Nanobody variants against a SnoaL-like domain-containing protein from Mycobacteriales

The site on this SnoaL-like domain-containing protein from Mycobacteriales posed a problem of mixed chemistry. Acidic and basic side chains lay beside leucines and a tryptophan, on helices and an adjoining loop, so a binder had to cover nonpolar surface while leaving the charges with water or suitable partners. The labels given to the designs here rested on scoring interfaces in predicted structures, so structures and outcomes alike were computed, not measured.

Target sequence: MLDGGMETLTEKYIDAVNNADLAGLIALFEPTATLSQKGRLYEGTDQIADFYRELWLPGPSAHEVERQFVDGNAVIVQFKAVSPTGEIRHAVDVFIVKGNLFESLEIYYR

Starting nanobody (VHH) sequence: QVQLVESGGGLVQAGGSLRLSCAASGFTVSSYIMAWYRQAPGKEREWVAAIDGISGSTKYADSVKGRFTISRDNAKNTVYLQMNSLKPEDTAVYYCYVLINREYWGQGTQVTVSA

Here is the predicted structure of the unmutated complex.
Amino acid sequence: MLDGGMETLTEKYIDAVNNADLAGLIALFEPTATLSQKGRLYEGTDQIADFYRELWLPGPSAHEVERQFVDGNAVIVQFKAVSPTGEIRHAVDVFIVKGNLFESLEIYYR
Amino acid sequence: QVQLVESGGGLVQAGGSLRLSCAASGFTVSSYIMAWYRQAPGKEREWVAAIDGISGSTKYADSVKGRFTISRDNAKNTVYLQMNSLKPEDTAVYYCYVLINREYWGQGTQVTVSA
């Protein structure tokens, strides 16, 4: 498979967050993309980068994808993340894809 | 060229205080999250404290809460770590850190706390 679909894009996302690869992560987003989480909105790649800079201070979390769904231009990824301190988070990420990049990410915690 | 230069380390008795400085160049500290990490002999490097350059909000590892204070001076492009009530287990090399497009680390400054 030479050209990655939306599933390939989300695989790159998981690899980037597992390795705290901020440059690789940000390259997956439209410059004007949004990220929302817990009622907070991060607009543009600079603010999205700041969200991850803070998140990764103790180190990256290990993400295990449990389920993934594709519906139109949306990819929904359910995963478990284990922090370096042992905290476990269960979340669902809803990505909207435009072209070859993420237009938005909405993060829902259990 | 991003550079981070730590200073202010030294030898201090338990219960004493030290103030570390991290002079930054190649970027503005007011635009990024700046952090201190430390590495004790034979241990992995661990996060100590962080300050959000935009909001000024601070966060601390549980082991240093109430004893350490991170701050900044935007005019001097410098971040500080005030360390009070020092304990022998605080002995480590302390590193200044920023993640821009990739991780940048200072050379480190040694802090030694004697009993």
């Amino acid at each position: 498979m030479l050209d990655g679909g939306m599933e390939t894009l989300t695989e790159k996302y998981i690899d980037a967050v597992n390795n705290a690869d901020l440059a690789g992560l940000i390259a997956l987003f439209e410059p004007t993309a949004t990220l929302s989480q817990k009622g907070r909105l991060y607009e543009g790649t600079d603010q999205i980068a700041d969200f991850y800079r803070e998140l990764w201070l103790p180190g990256p979390s290990a993400h295990e994808v449990e389920r993934q769904f594709v519906d139109g231009n949306a990819v929904i990824v359910q995963f478990k993340a284990v922090s370096p301190t042992g905290e476990i988070r269960h979340a669902v990420d809803v990505f909207i894809v435009k072209g070859n990049l993420f237009e938005s990410l909405e993060i829902y915690y259990r | 060229q991003v550079q981070l230069v730590e200073s202010g380390g030294g030898l201090v008795q338990a219960g004493g205080s030290l103030r570390l400085s991290c002079a930054a160049s190649g970027f503005t500290v007011s635009s990024y999250i700046m952090a201190w990490y430390r590495q004790a002999p034979g241990k992995e490097r661990e996060w100590v404290a962080a300050i959000d350059g935009i909001s000024g909000s601070t966060k601390y590892a549980d082991s240093v809460k109430g004893r350490f204070t991170i701050s900044r001076d935007n005019a001097k492009n410098t971040v500080y770590l005030q360390m009070n009530s020092l304990k022998p287990e605080d002995t480590a090399v302390y590193y200044c850190y920023v993640l821009i497009n990739r991780e940048y680390w200072g050379q480190g400054t040694q802090v030694t706390v004697s009993a």

Residues were numbered sequentially along each chain, not by an antibody scheme. In the starting model, the nanobody's CDR1 lay against the target's helical Arg53 and Glu54, and its CDR3 reached target Leu22, Ala23, Arg53 and Trp56. Target Leu57, in the loop, rested against binder Ile33, Trp47 and Ala50, and its backbone hydrogen-bonded to framework Tyr37. In CDR2, Lys59 formed a salt bridge with target Glu54, while Asp52 sat close to that same negative charge. All mutations were in the nanobody, and each variant was compared with the parent sequence, meaning the best design up to that point.

The CDR1 mutation p.Ile33Pro ranked worse than the starting design. Ile33 had lain against target Arg53, Glu54 and Leu57, whereas the proline variant could not be placed reliably on the target. Proline has a shorter reach and lacks a backbone NH, so it may have both removed nonpolar contact and disturbed the local backbone.

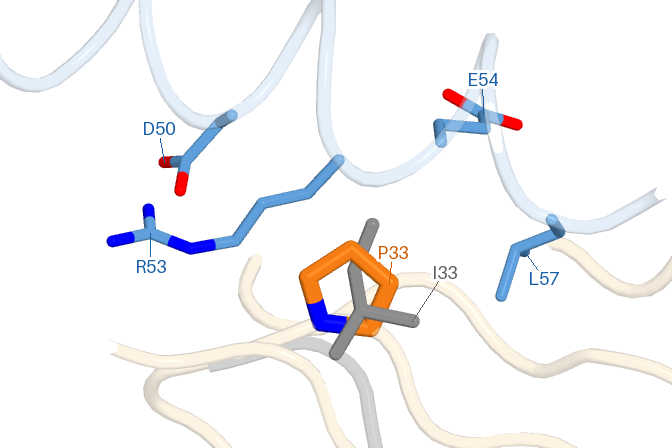
Close-up of p.Ile33Pro with target Asp50, Arg53, Glu54 and Leu57, showing the old side chain in gray, the new one in orange and the target's residues in blue. Dashes in these pictures mark polar contacts in a single prediction; the text follows the consensus of the predictions, so the two can differ.

With p.Leu99Ile, in CDR3, the modelled interaction got weaker. Leu99 had nestled against target Leu22, Arg53 and Trp56 and made a backbone hydrogen bond to Arg53, but with isoleucine the binding mode was uncertain. The two residues are isomers that branch at different carbons, which suggested that shape mattered here as well as hydrophobicity.

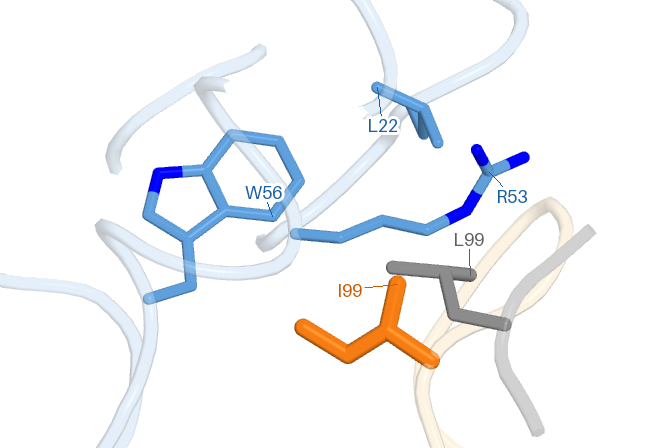
Position 99 in p.Leu99Ile, with target Leu22, Arg53 and Trp56.

The p.Glu103Pro variant was superior by the score and became the parent sequence. Neither glutamate nor proline at this CDR3 position touched the target consistently, so the contacts did not explain the gain. Proline might have stiffened the loop, or losing a negative charge might have helped near a site containing acidic residues.

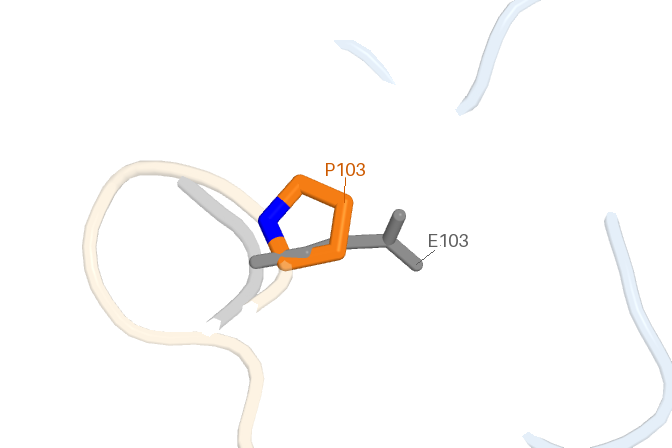
Close-up of p.Glu103Pro, with no target residue near enough to be drawn.

The mutation p.Leu99His was predicted to be severely damaging. Leucine's contacts with target Leu22, Arg53 and Trp56 gave way to a complex with no dependable arrangement. A flat, polar imidazole was probably a poor substitute for an aliphatic branch among largely nonpolar neighbours.

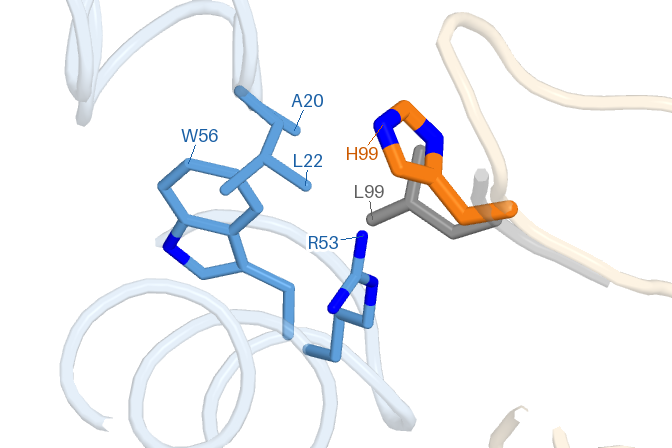
The p.Leu99His variant laid onto the earlier design's pose, with target Ala20, Leu22, Arg53 and Trp56.

At the same position, p.Leu99Met ranked far worse than the parent sequence. Methionine kept the nonpolar character, yet the prediction no longer settled on a trustworthy pose. Its longer, unbranched and more flexible chain may have filled the space between target Leu22 and Trp56 less well than leucine's forked tip.

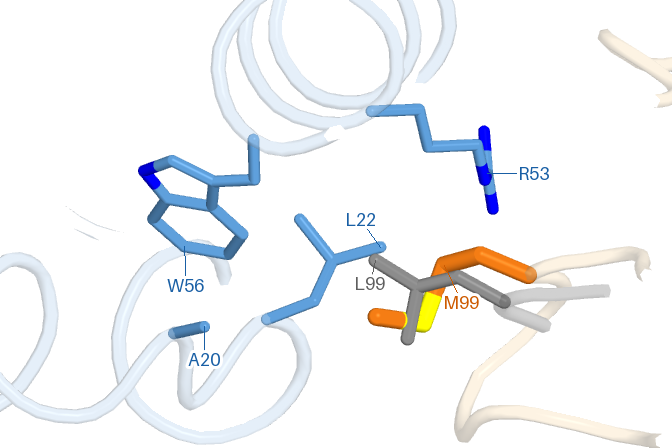
Close-up of p.Leu99Met beside target Ala20, Leu22, Arg53 and Trp56.

One residue along CDR3, p.Ile100Arg was greatly inferior by the score. Ile100 had hydrogen-bonded to target Arg53 through the backbone, and the arginine variant had no reliable placement. A backbone bond can in principle survive a substitution, so that contact alone did not account for the loss. The new side chain may have altered the loop's conformation, possibly with added repulsion from target Arg53.

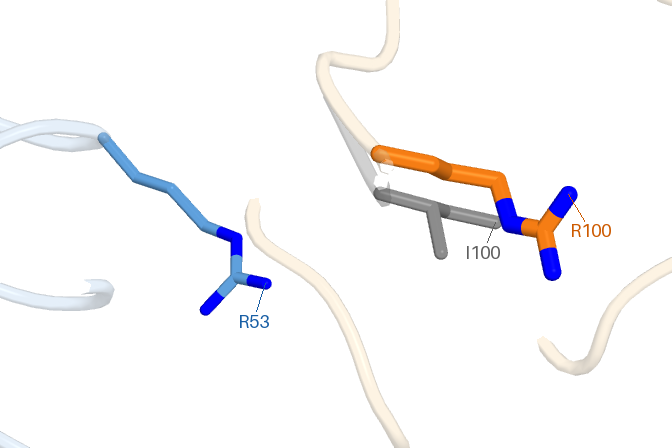
Position 100 in p.Ile100Arg, with target Arg53.

The CDR2 mutation p.Ala50Phe made the modelled interaction much weaker. The methyl group of binder Ala50 had sat directly against target Leu57, and with phenylalanine the docking became uncertain. The ring probably took up room that the target's leucine needed.

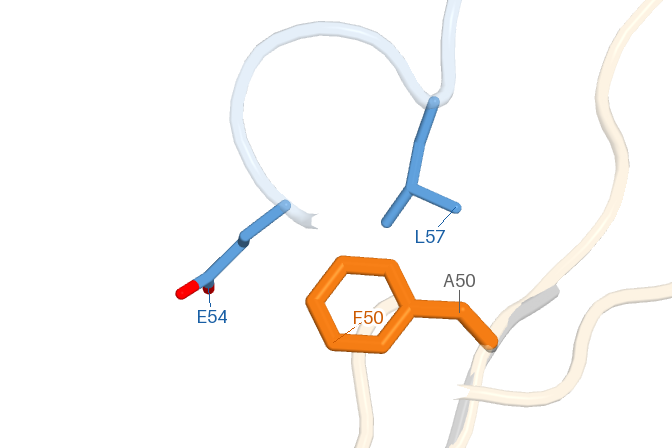
The p.Ala50Phe variant overlaid on the earlier design's pose, with target Glu54 and Leu57.

Back in CDR1, p.Ile33Arg ranked far below the parent sequence. Isoleucine's contacts with target Arg53, Glu54 and Leu57 were not replaced by any well-defined interface. Arginine could conceivably have paired with target Glu54, but it also put a long, charged group beside Arg53 and Leu57. As with proline, the loss of a well-fitting nonpolar side chain was a likely cause.

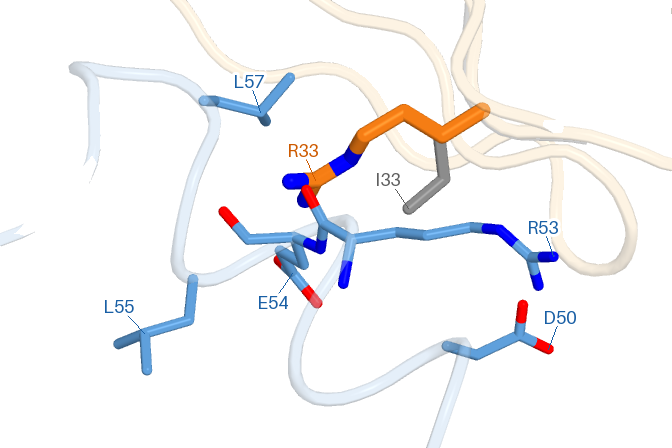
The p.Ile33Arg variant laid onto the earlier design's pose, among target Asp50, Arg53, Glu54, Leu55 and Leu57.

The neighbouring CDR1 mutation p.Tyr32Trp was predicted to be tolerated, ranking about level with the parent sequence, which was kept. Tyrosine and tryptophan both rested against target Arg53. Either aromatic face can lie along an arginine side chain, and the larger ring apparently added nothing useful.

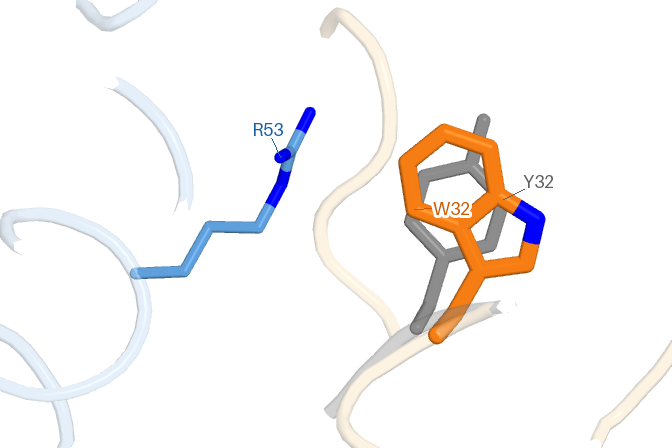
Close-up of p.Tyr32Trp next to target Arg53.

When p.Ile33Pro was tried again, now in the parent sequence carrying Pro103, it was far inferior by the score. The model again lacked a credible pose once isoleucine no longer bridged target Arg53, Glu54 and Leu57. The change in CDR3 evidently did not make up for proline in CDR1.

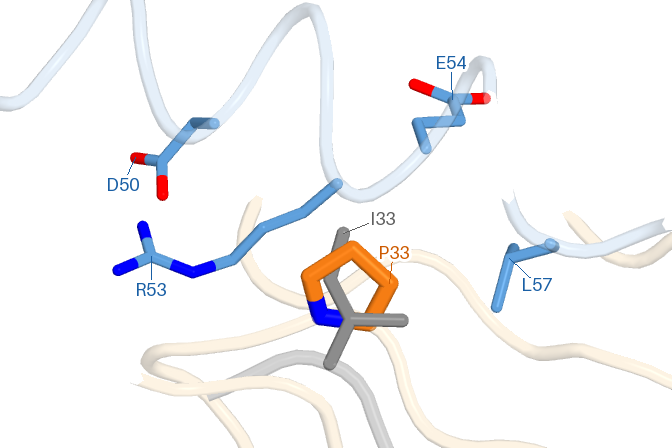
The repeated p.Ile33Pro mutation, with target Asp50, Arg53, Glu54 and Leu57.

For p.Ile100Tyr, the modelled interaction weakened sharply. The backbone hydrogen bond to target Arg53 could no longer be assigned, because the placement of the nanobody was doubtful. Tyrosine is uncharged, so repulsion could not explain both this result and the one for arginine. The contacts left the cause open, though the compact, beta-branched isoleucine may have supported a CDR3 shape that neither larger residue maintained.

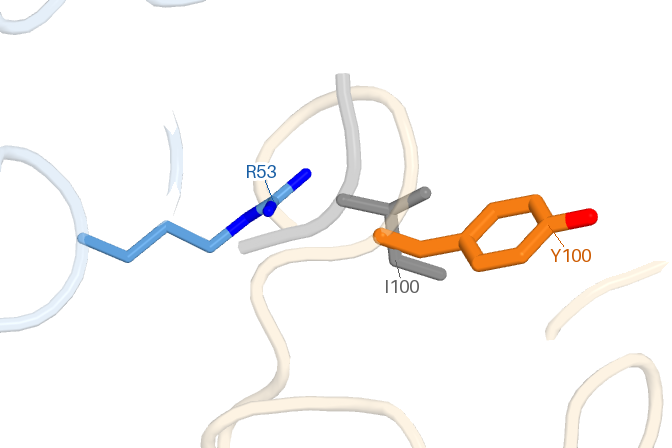
The p.Ile100Tyr variant superimposed on the earlier design's pose, with target Arg53.

The p.Leu99Ser variant ranked much worse. Where leucine had met target Leu22, Arg53 and Trp56, serine yielded no convincing complex. Its short, polar side chain would be expected to leave most of that nonpolar surface uncovered.

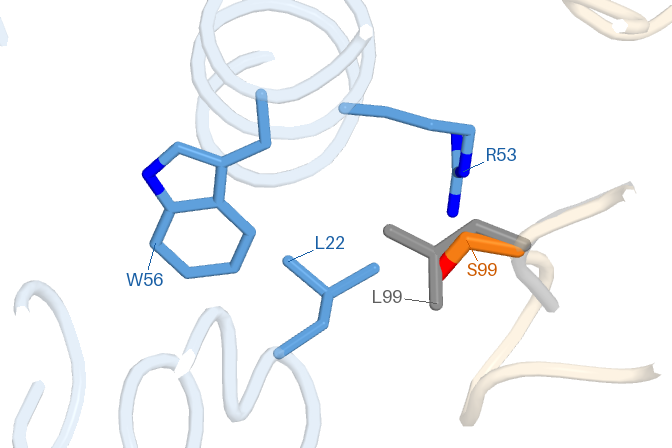
Close-up of p.Leu99Ser facing target Leu22, Arg53 and Trp56.

A larger residue there, in p.Leu99Tyr, was predicted to be highly damaging. The pose was unresolved, with no dependable counterpart to leucine's contacts. Tyrosine offers ample nonpolar area, but its rigid ring was probably too long and flat for the space by target Leu22 and Trp56.

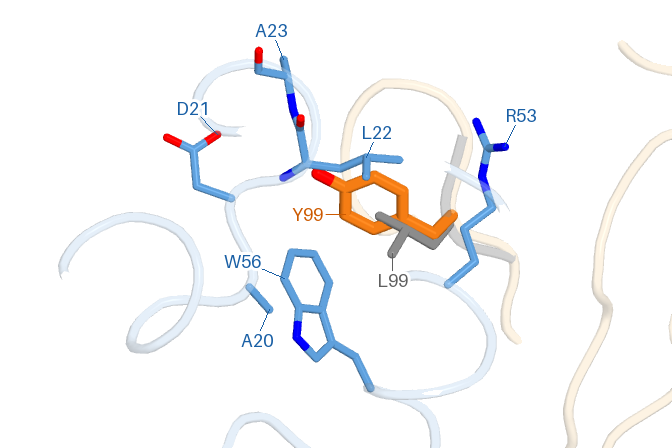
The p.Leu99Tyr variant laid onto the earlier design's pose, with target Ala20, Asp21, Leu22, Ala23, Arg53 and Trp56.

With p.Leu99Val, the design fell far behind the parent sequence by the score. It too lacked a reliable binding mode. Valine branches next to the backbone, like isoleucine, and is a carbon shorter than leucine, so it may not have reached target Leu22 and Trp56. Together, the substitutions at this position pointed to a need for leucine's particular length and branching.

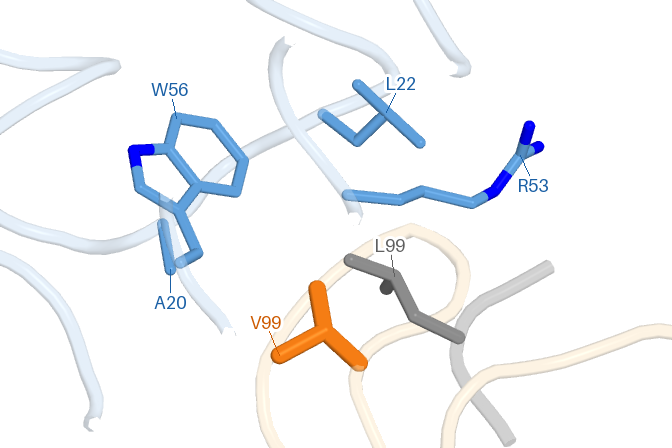
Position 99 in p.Leu99Val, with target Ala20, Leu22, Arg53 and Trp56.

In CDR2, p.Ile54Lys ranked far better and was carried forward, with Pro103, as the new parent sequence. Binder Ile54 had only grazed target Asp50, whereas Lys54 formed a salt bridge with it. The gain plausibly came from replacing a nonpolar group that offered the carboxylate little with a flexible side chain of opposite charge.

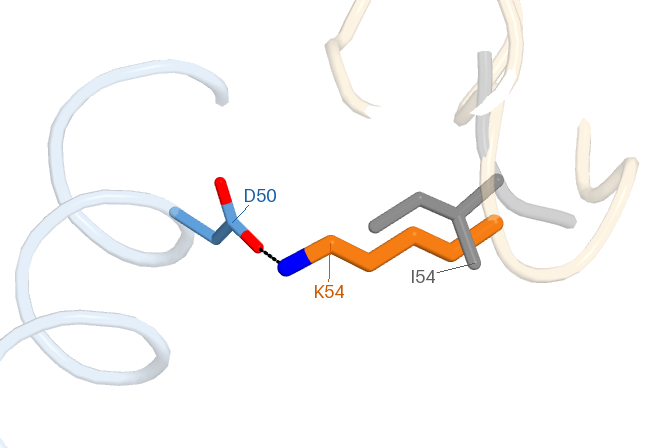
Close-up of p.Ile54Lys with target Asp50.

The mutation p.Tyr32Leu was roughly neutral by the score and was not adopted. Tyrosine had lain against target Arg53, while leucine made only marginal contact with it. Taken with the tryptophan variant, this suggested that the aromatic contact contributed little to the predicted interaction.

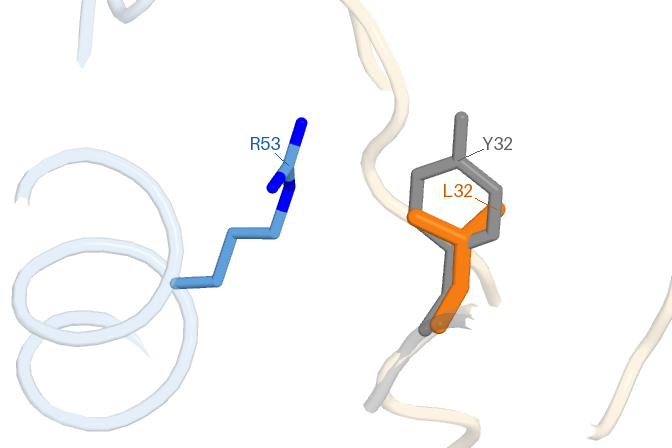
Position 32 in p.Tyr32Leu, with target Arg53.

The modelled interaction became far weaker with p.Ala50Leu. Alanine's close contact with target Leu57 was exchanged for an ill-defined complex. Since an aliphatic side chain fared poorly here just as an aromatic one had, excess bulk was the simplest explanation.

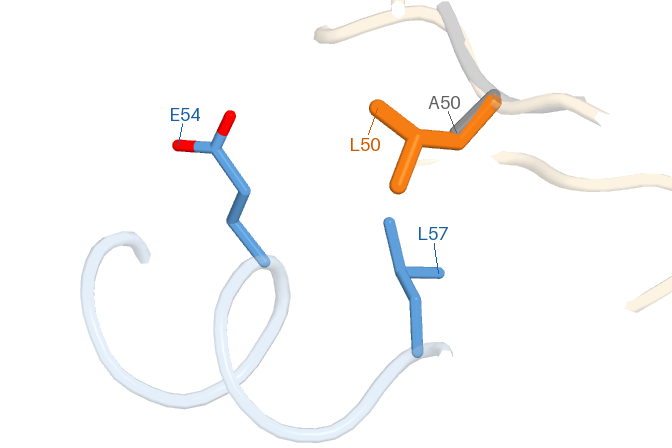
The p.Ala50Leu variant overlaid on the earlier design's pose, with target Glu54 and Leu57.

The best design overall was p.Ile54Lys/p.Glu103Pro, which ranked far better than the start and had an interface predicted with moderate confidence. It retained most of the starting contacts and added the salt bridge to target Asp50 and a contact between binder Trp47 and target Pro58. The backbone hydrogen bond from binder Asn101 to target Ala23 and the close approach of binder Asp52 to target Glu54 were no longer evident.

Final nanobody sequence: QVQLVESGGGLVQAGGSLRLSCAASGFTVSSYIMAWYRQAPGKEREWVAAIDGKSGSTKYADSVKGRFTISRDNAKNTVYLQMNSLKPEDTAVYYCYVLINRPYWGQGTQVTVSA

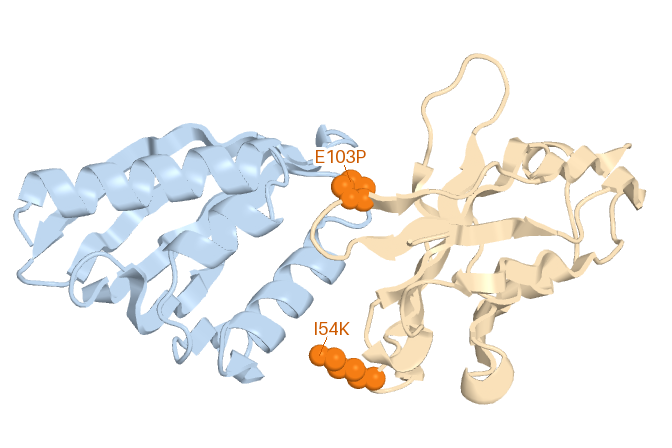
The whole final complex, with the target in pale blue, the binder in pale orange and the side chains that differ from the start as orange spheres.

For this target, the predictions favored a closely fitted nonpolar core flanked by complementary charges. The core called for leucine at binder position 99, against target Leu22, Arg53 and Trp56, isoleucine at 33, against target Arg53, Glu54 and Leu57, and a small side chain, alanine, at 50 to leave room for target Leu57. Isoleucine was preferred at 100, where the backbone bonded to target Arg53. Lysine at binder position 54 suited target Asp50, and proline was favored at 103 without steady target contact. Binder Tyr37, Trp47 and Lys59 also contributed contacts but were not varied, and position 32 accepted tyrosine, tryptophan or leucine. The predictions argued against bulk at 50, proline or arginine at 33, arginine or tyrosine at 100, and every replacement tried for Leu99, even the conservative ones.